Reading a Binding Site Through Its Edge Strand

A histidine sits near the start of a target strand, where a greasy patch on one side meets a ladder of backbone hydrogen bonds on the other. The target is a MaoC family dehydratase N-terminal domain-containing protein from Burkholderiales, and the binder is a minibinder of 94 residues. The structures and binding outcomes described here are all computed, and none has been measured in a laboratory.

Target sequence: MIDRKHIGYAPPATVWTLEKGRIAFFAKVIGLTDPIHTDEAAAKAAGYRGVVAPPTFIFGAESDAGVSMKMIQDFGIDLGKVLHGEQRFEFHAPACAGDTLRIETRVTDIYEKKGGLLEFVVREAKVTNQLGEHVADMRGVIVVRHG
Starting binder sequence: GFFDNFFLIEDLAYYPAYFLQKLAEKFADSDPEKAEEVSKVLELLKEPYNNPKTHYIITARLDEDGNVKFSVKNAKTGEEGEVTVPIEDVLELQ

Predicted structure:
Amino acid sequence: MIDRKHIGYAPPATVWTLEKGRIAFFAKVIGLTDPIHTDEAAAKAAGYRGVVAPPTFIFGAESDAGVSMKMIQDFGIDLGKVLHGEQRFEFHAPACAGDTLRIETRVTDIYEKKGGLLEFVVREAKVTNQLGEHVADMRGVIVVRHG
Amino acid sequence: GFFDNFFLIEDLAYYPAYFLQKLAEKFADSDPEKAEEVSKVLELLKEPYNNPKTHYIITARLDEDGNVKFSVKNAKTGEEGEVTVPIEDVLELQ
Repeated sequence: MIDRKHIGYAPPATVWTLEKGRIAFFAKVIGLTDPIHTDEAAAKAAGYRGVVAPPTFIFGAESDAGVSMKMIQDFGIDLGKVLHGEQRFEFHAPACAGDTLRIETRVTDIYEKKGGLLEFVVREAKVTNQLGEHVADMRGVIVVRHG
Repeated sequence: GFFDNFFLIEDLAYYPAYFLQKLAEKFADSDPEKAEEVSKVLELLKEPYNNPKTHYIITARLDEDGNVKFSVKNAKTGEEGEVTVPIEDVLELQ
């Protein structure tokens, strides 16, 4: 059983700079064709600071920092029992190439269902940029199955 | 085991348009009504990608019945859509 003392666990904030090459590649991979994702002149003509990240691109910062895997290790969770049960994004402002994001993540809840056969770890992240704008909120729930 | 696939929801959340497009293609012949349902949610999903200044909520979730639920909500207008597919149909896309 996961110790509820881990509620409030917060790794160091991730600082992540958006690079236009990664944005363009991600846009290509997911089939986006609008030039705002690949062409800086087009993005600036549309009123953006630079090449525009597709919204879910910023989730890549979590992968780069290994936030989920580190939490699983730190909590002593058997990886063989874990699945990612939910991911939620709330997008408030665009992220563009050259932006530096600050991503503050913490575990906000640990609870169980089915008499402890399912345990849930909720983490929430607030994403802000170099201008102090609130870019996004991210919420992830991992599920630990004991059955 | 596929019930324990840690990365399935993560991949869906990261690449939702890709997965929804592939699901619509998968259902096109076998369940055209489901394909249309998926396509409507995909259309709603495109708005945040085409108009990044708009406030959006995107959720991908695996429920207790073994279904994947994917939803999009435009927080400005309240317009929303949701589609539910068995996890097996998502796993077959991998």

That histidine is the target's His84. From there to Phe91, the target strand pairs with binder strand 56 to 62, backbone to backbone. Beside it, the binder's first helix lies over target Phe26, Phe57 and Phe59, and binder Tyr49 reaches a pocket lined by Ile30, Leu32, Pro54 and Pro55. Charged target residues, including Lys113 and Arg145, sit around the rim. Each trial below alters the parent, meaning the best design so far.

Trial 1. The replacements are Asp4Phe + Tyr14Lys + Tyr49Gln. In the parent, loop residue Asp4 only grazes target Arg145. Tyr14, on the first helix, covers Phe26, Thr56, Phe57, Phe59 and Gly60, while Tyr49, on the third helix, fills the Ile30 pocket and hydrogen-bonds to Thr56. The trial is inferior by the score, and the parent stays. Lys14 keeps only Phe59 from that aromatic group, though it gains a hydrogen bond to Ser63; Gln49 keeps Leu32 and Pro55 but loses Thr56. Probably polar side chains replace aromatic ones poorly here, though the trial cannot separate the three changes.

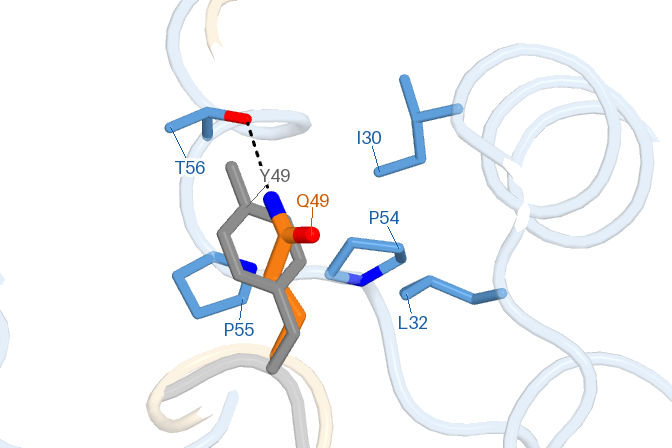
Tyr49Gln in close-up, with the old side chain in gray, the new one in orange, and target residues Ile30, Leu32, Pro54, Pro55 and Thr56 in blue. Each close-up shows one of several predicted models, with close polar atoms joined by dashes; only those that persist from model to model count as bonds in the text.

Trial 2. Three neighbors on the binder's pairing strand change: Tyr56Lys + Ile57Phe + Ile58Leu. Tyr56 and Ile58 hold backbone hydrogen bonds to target Phe91 and Phe89, and Ile58 also leans on Phe91. Ile57 lies against Arg88 and Glu90. Together the replacements are predicted to impair binding, so none is kept. Both backbone bonds survive and Phe57 touches the same two residues as before, but Leu58 shifts from Phe91 to Phe89. These small differences do not clearly explain the result.

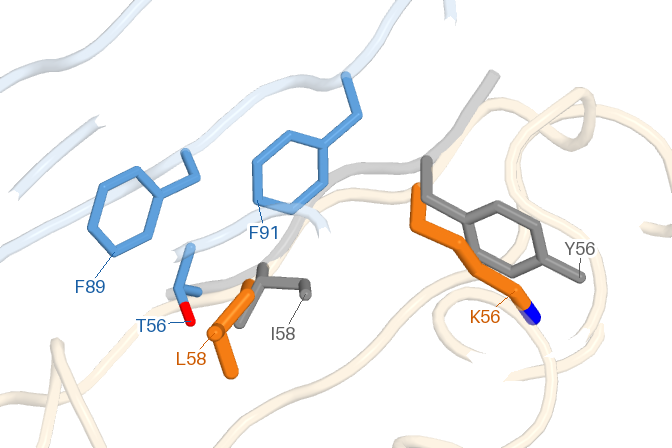
Ile58Leu and Tyr56Lys beside target residues Thr56, Phe89 and Phe91.

Trial 3. Here the pair is Pro16Ala + Tyr56Phe. Pro16, on the second helix, touches target Thr56; Tyr56 pairs through its backbone with Phe91. The score barely distinguishes this trial from the parent, which is retained. Ala16 loses its contact, while Phe56 keeps the backbone bond and also rests against Pro55 and Phe91. Phenylalanine is still aromatic and lacks only the hydroxyl, which may be why the swap is tolerated.

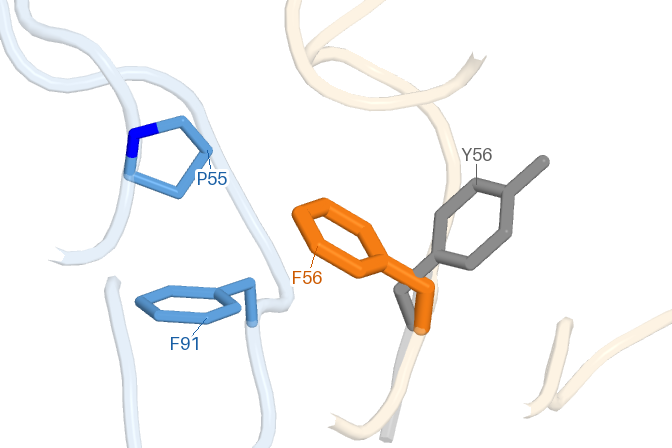
Tyr56Phe beside target residues Pro55 and Phe91.

Trial 4. The first helix receives Ile9Arg + Glu10Asp. Ile9 nestles against target His84, Gly85 and Glu86, and Glu10 against Phe59 and His84. The double change is inferior by the score and is dropped. Arg9 has no lasting contact with the target, whereas Asp10 still meets Phe59 and hydrogen-bonds to His84. A likely factor is the exchange of a compact, nonpolar side chain for a long, charged one at position 9, but Asp10 came with it.

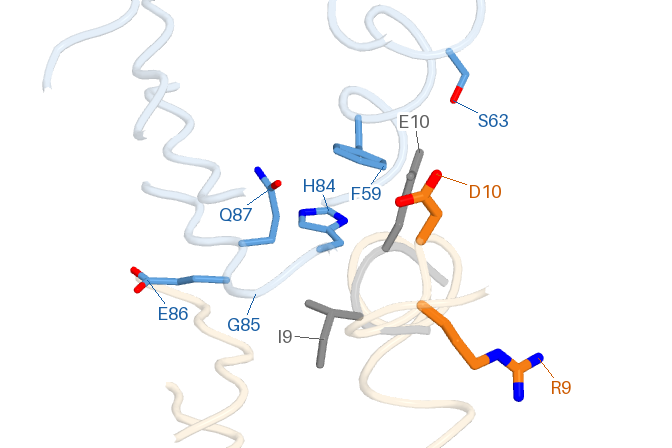
Glu10Asp and Ile9Arg beside target residues Phe59, Ser63, His84, Gly85, Glu86 and Gln87.

Trial 5. This trial combines Tyr15Phe + Glu64Asp. Tyr15, in a loop, covers target Phe26 and Ile30; Glu64, in another loop, forms a salt bridge with Lys113. Predicted binding is essentially unchanged, and the parent remains. Phe15 makes the same contacts as Tyr15, as its similar aromatic ring would suggest. Asp64 only just reaches Lys113, yet that weaker contact brings no visible penalty in this pairing.

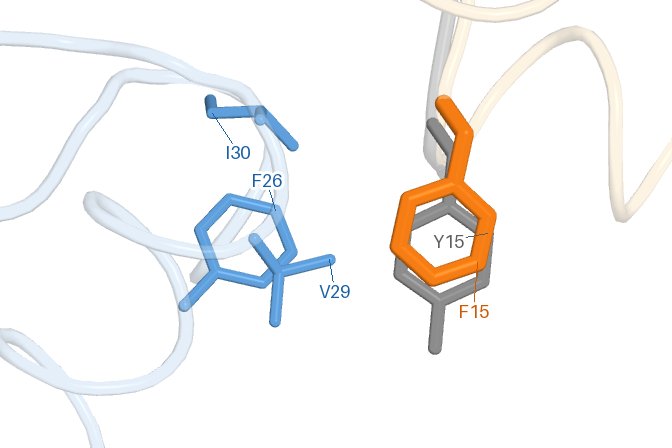
Tyr15Phe beside target residues Phe26, Val29 and Ile30.

Trial 6. Now come Glu10Met + Tyr49Arg + Arg61Gln. Glu10 touches target Phe59 and His84, Tyr49 occupies the Ile30 pocket, and Arg61, on the pairing strand, lies along Glu86. The set is predicted to impair binding and is not adopted. Met10 keeps both of its contacts, and Gln61 stays with Glu86 and adds a hydrogen bond. Arg49 retains only Pro55 from the pocket, with a backbone hydrogen bond to Tyr48. The likeliest weak point is a charged side chain in a mostly nonpolar pocket, although the trial does not isolate it.

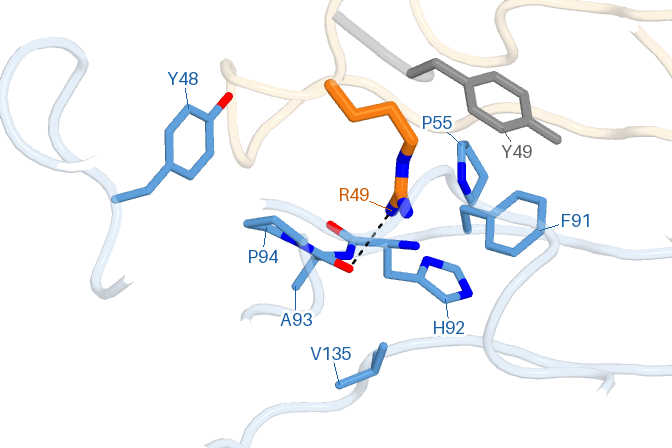
Tyr49Arg, with the old binder laid onto the new pose, beside target residues Tyr48, Pro55, Phe91, His92, Ala93, Pro94 and Val135.

Trial 7. The same pocket is tested with Glu10Leu + Tyr15Phe + Tyr49Leu. The parent's Glu10 meets target Phe59 and His84, Tyr15 meets Phe26 and Ile30, and Tyr49 fills its pocket. The outcome is level with the parent, which carries on. Leu10 now touches His84 and Gln87, Phe15 matches Tyr15, and Leu49 makes only glancing contact with Leu32, His37 and Pro55. Leucine's nonpolar character may suit the pocket, but so thin a set of contacts does not really explain the tie.

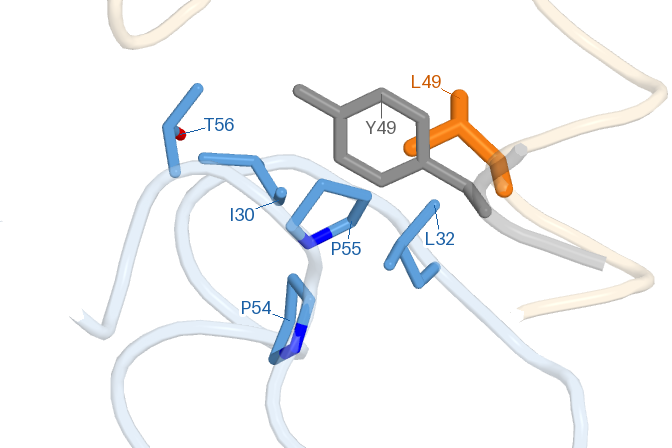
Tyr49Leu beside target residues Ile30, Leu32, Pro54, Pro55 and Thr56.

Trial 8. The replacements are Phe6Trp + Glu10Leu. Phe6, in the loop before the first helix, rests on target Val82, Leu83 and His84, and Glu10 on Phe59 and His84. By the score there is no real difference, so the parent is kept. Trp6 spreads further, adding Ser68, Ile72 and Ile142, while Leu10 holds both of its contacts. The contacts do not show why the wider reach brings no predicted gain.

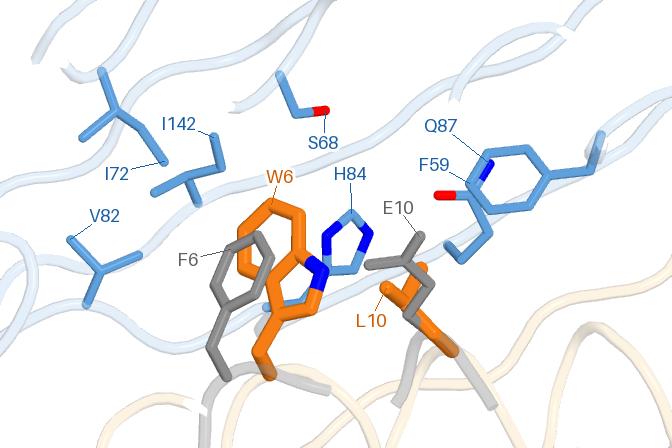
Phe6Trp and Glu10Leu beside target residues Phe59, Ser68, Ile72, Val82, His84, Gln87 and Ile142.

Trial 9. This trial brings together Glu10Gly + Lys53Arg + Tyr56Phe. Glu10 touches target Phe59 and His84; Lys53, in the loop before the pairing strand, lies on Tyr48 and Pro94; Tyr56 pairs with Phe91. The combination is superior by the score, and all three replacements pass into a new parent. Gly10 merely brushes its old partners, and Phe56 keeps its backbone bond. Arg53 hydrogen-bonds to Tyr48 and to the backbone of Ala46. Arginine's capacity for several hydrogen bonds is a plausible contributor, but credit cannot be assigned to one change.

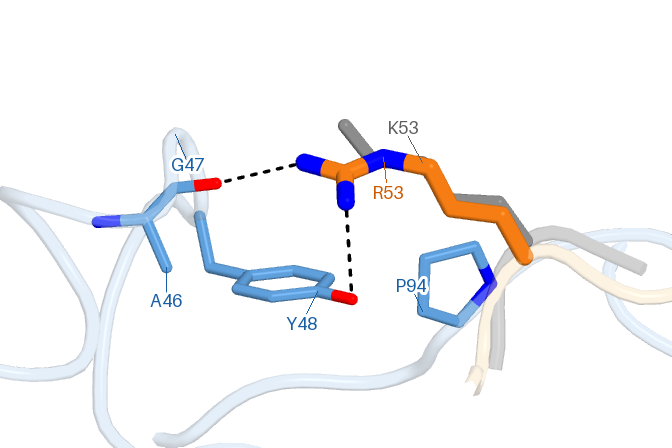
Lys53Arg beside target residues Ala46, Gly47, Tyr48 and Pro94.

Trial 10. Three separate regions change through Ala13Phe + Pro52Met + Glu64Val. Ala13, on the first helix, fits against target Gln87 and Phe89. Pro52 sits in a loop over Ile36, Tyr48 and Val52, and Glu64 pairs with Lys113. The trial is far inferior by the score, and the parent stands. Phe13 leaves Phe89 for His84 and Glu86, Met52 stays near Tyr48 and Val52, and Val64 loses the salt bridge. Phe6 also loses its backbone bond to His84. The much larger side chain at position 13 may disturb this close fit, but the other two changes could share the blame.

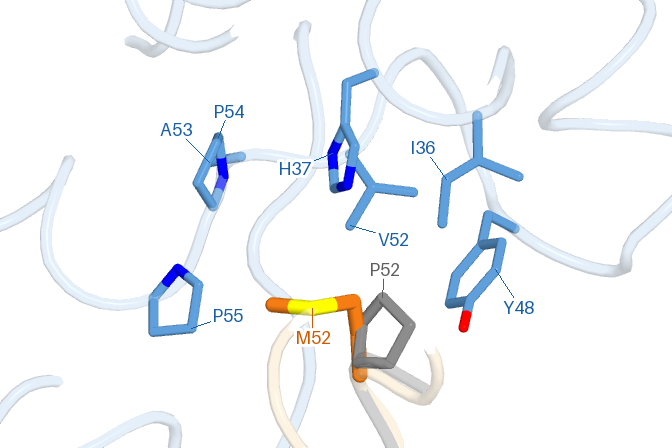
Pro52Met beside target residues Ile36, His37, Tyr48, Val52, Ala53, Pro54 and Pro55.

Trial 11. The edits are Ile9Val + His55Tyr. Ile9 sits against target His84, Gly85 and Glu86. His55, in the loop leading to the pairing strand, hydrogen-bonds to Glu90 and His92. The pair is predicted to impair binding and goes no further. Val9 loses His84, while Tyr55 turns toward Phe91 and His92 and gives up Glu90. Valine's smaller size fits the lost His84 contact, though either replacement could be responsible for the score.

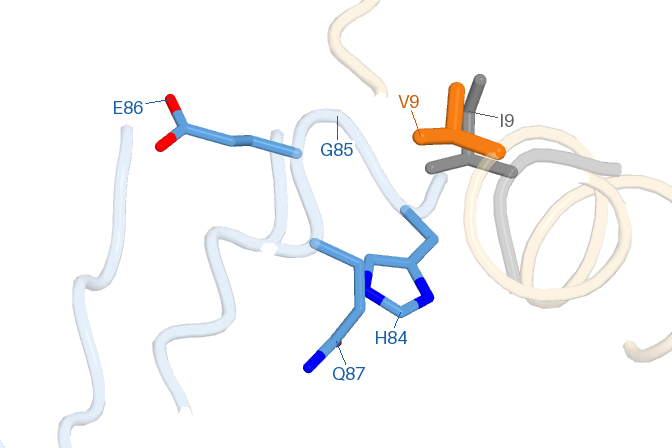
Ile9Val beside target residues His84, Gly85, Glu86 and Gln87.

Trial 12. Next are Phe2Arg + Pro48Arg + Phe56Tyr, the last restoring the starting residue. Phe2, near the chain's start, spans target Gly80, Lys81, Val82, Leu83 and Arg145; Pro48, on the third helix, grazes Pro55; Phe56 pairs with Phe91. The score stays about level, and the parent is unchanged. Arg2 loses all lasting contact, perhaps because its positive charge is unwelcome near Lys81 and Arg145. Arg48 settles on Pro55, and Tyr56 keeps the backbone bond.

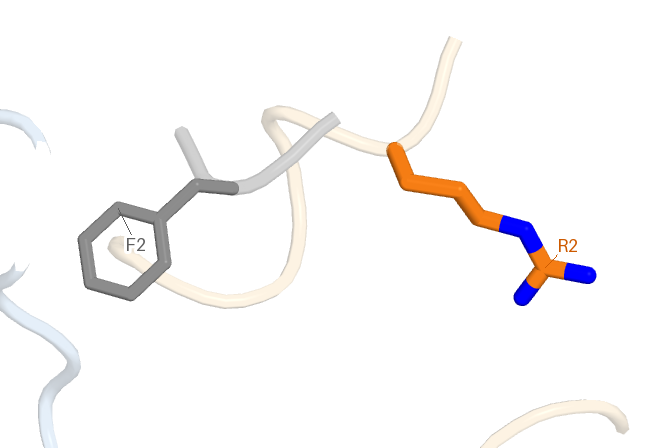
Phe2Arg, with the old binder laid onto the new pose and no target residue close enough to be drawn.

Trial 13. Ala13Pro + Ile57Val alter the first helix and the pairing strand. Ala13 touches target Gln87 and Phe89, and Ile57 touches Arg88 and Glu90. The trial is inferior by the score, leaving the parent in place. Pro13 keeps its contacts and adds Phe59, and Val57 keeps both of its own. The local contacts therefore do not explain the drop, though Phe6 again loses its backbone bond to His84.

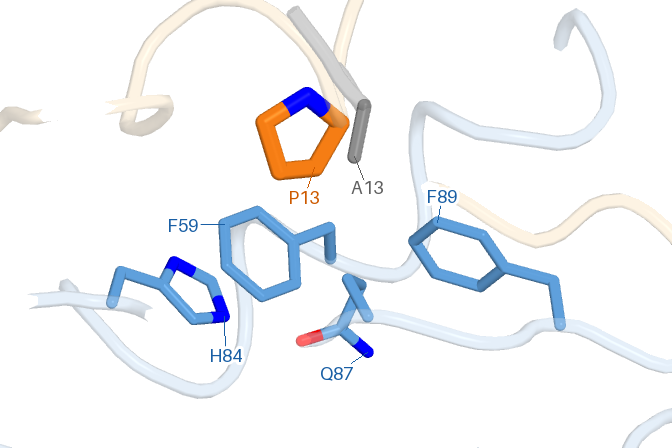
Ala13Pro beside target residues Phe59, His84, Gln87 and Phe89.

Trial 14. Two adjacent loop residues change: Asn5Leu + Phe6Asp. Asn5 barely reaches target Leu83. Phe6 lies on Val82 and Leu83 and holds a backbone hydrogen bond to His84. Together they are predicted to improve binding, and both enter the new parent. Leu5 makes no lasting contact, while Asp6 preserves the backbone bond and gains a salt bridge with Arg145. That pairing of opposite charges is the likelier source of the gain, but Leu5 was never tested apart from it.

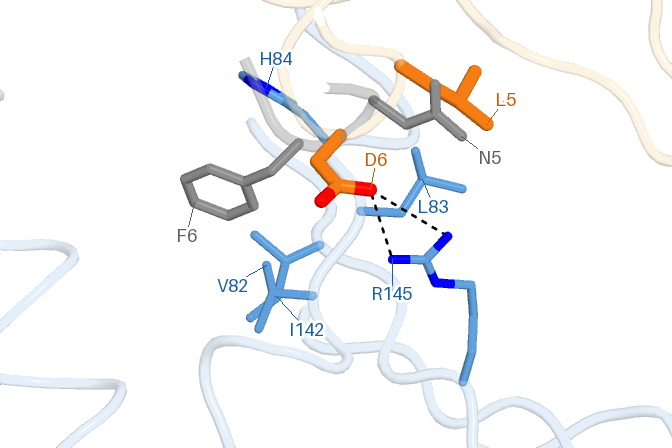
Phe6Asp and Asn5Leu beside target residues Val82, Leu83, His84, Ile142 and Arg145.

Trial 15. The last trial pairs Leu45Ala + Thr59Ile. Leu45, on the third helix, has no lasting contact with the target; Thr59, on the pairing strand, touches Glu86 and Arg88. The result is inferior by the score, and neither replacement is accepted. Ala45 is equally remote from the target, and Ile59 keeps Arg88 but loses Glu86. A nonpolar side chain may be less at home between two charged residues, though Leu45Ala might also matter within the binder.

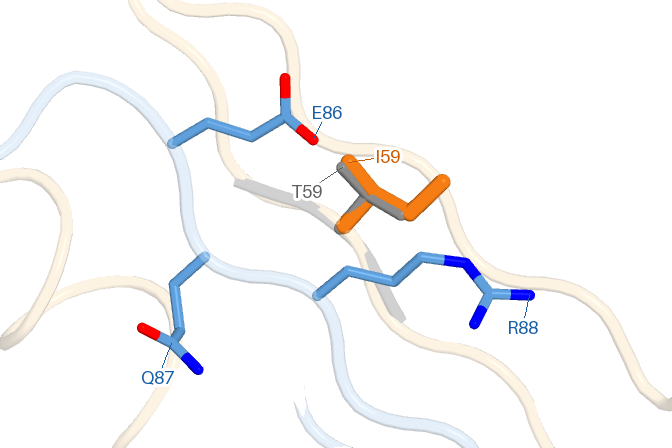
Thr59Ile beside target residues Glu86, Gln87 and Arg88.

The best design is therefore the parent from trial 14, carrying Asn5Leu, Phe6Asp, Glu10Gly, Lys53Arg and Tyr56Phe. It is far superior to the starting design by the score.

Final binder sequence: GFFDLDFLIGDLAYYPAYFLQKLAEKFADSDPEKAEEVSKVLELLKEPYNNPRTHFIITARLDEDGNVKFSVKNAKTGEEGEVTVPIEDVLELQ

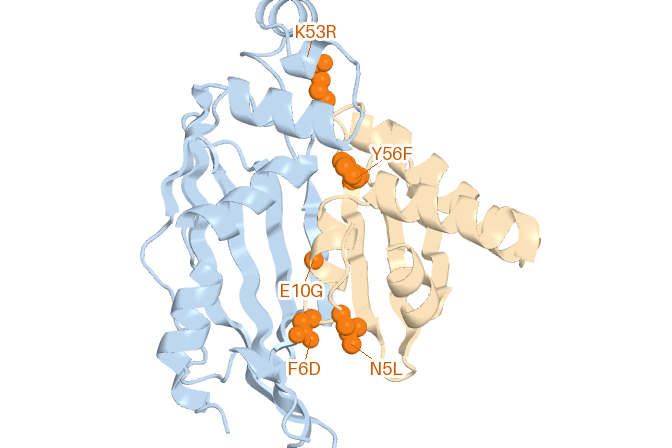
The whole final complex, with the target in pale blue, the binder in pale orange, and side chains that differ from the start shown as orange spheres.

What this target wants from a binder, according to the predictions, is first a strand that pairs with its own from Gly85 to Phe91. Binder positions 56, 58, 60 and 62 carry that ladder. Position 56 accepts either Tyr or Phe, and the parent residues at 57, 58 and 59 are the safer choices, since every trial that changed them scored worse, always in company.

Around the strand, the predictions favor a snug, nonpolar Ile at 9, a small Ala at 13 and an aromatic residue at 15. Tyr14 makes broad contact with the aromatic patch, and its one tested substitute, Lys, came in a losing set. At 49, Tyr fits well and Leu was tolerated, while Gln and Arg appeared only in inferior trials. Glu10 is dispensable: Leu was neutral twice, and Gly belongs to the best design.

At the rim, charge and hydrogen bonding look useful: Asp6 facing Arg145, Arg53 at Ala46 and Tyr48, and an acid at 64 near Lys113. What to avoid is polar or charged replacements in the Tyr49 pocket, bulk at position 13, and the assumption that more contact means better predicted binding. Because most edits were tested in groups, these remain preferences to test one at a time.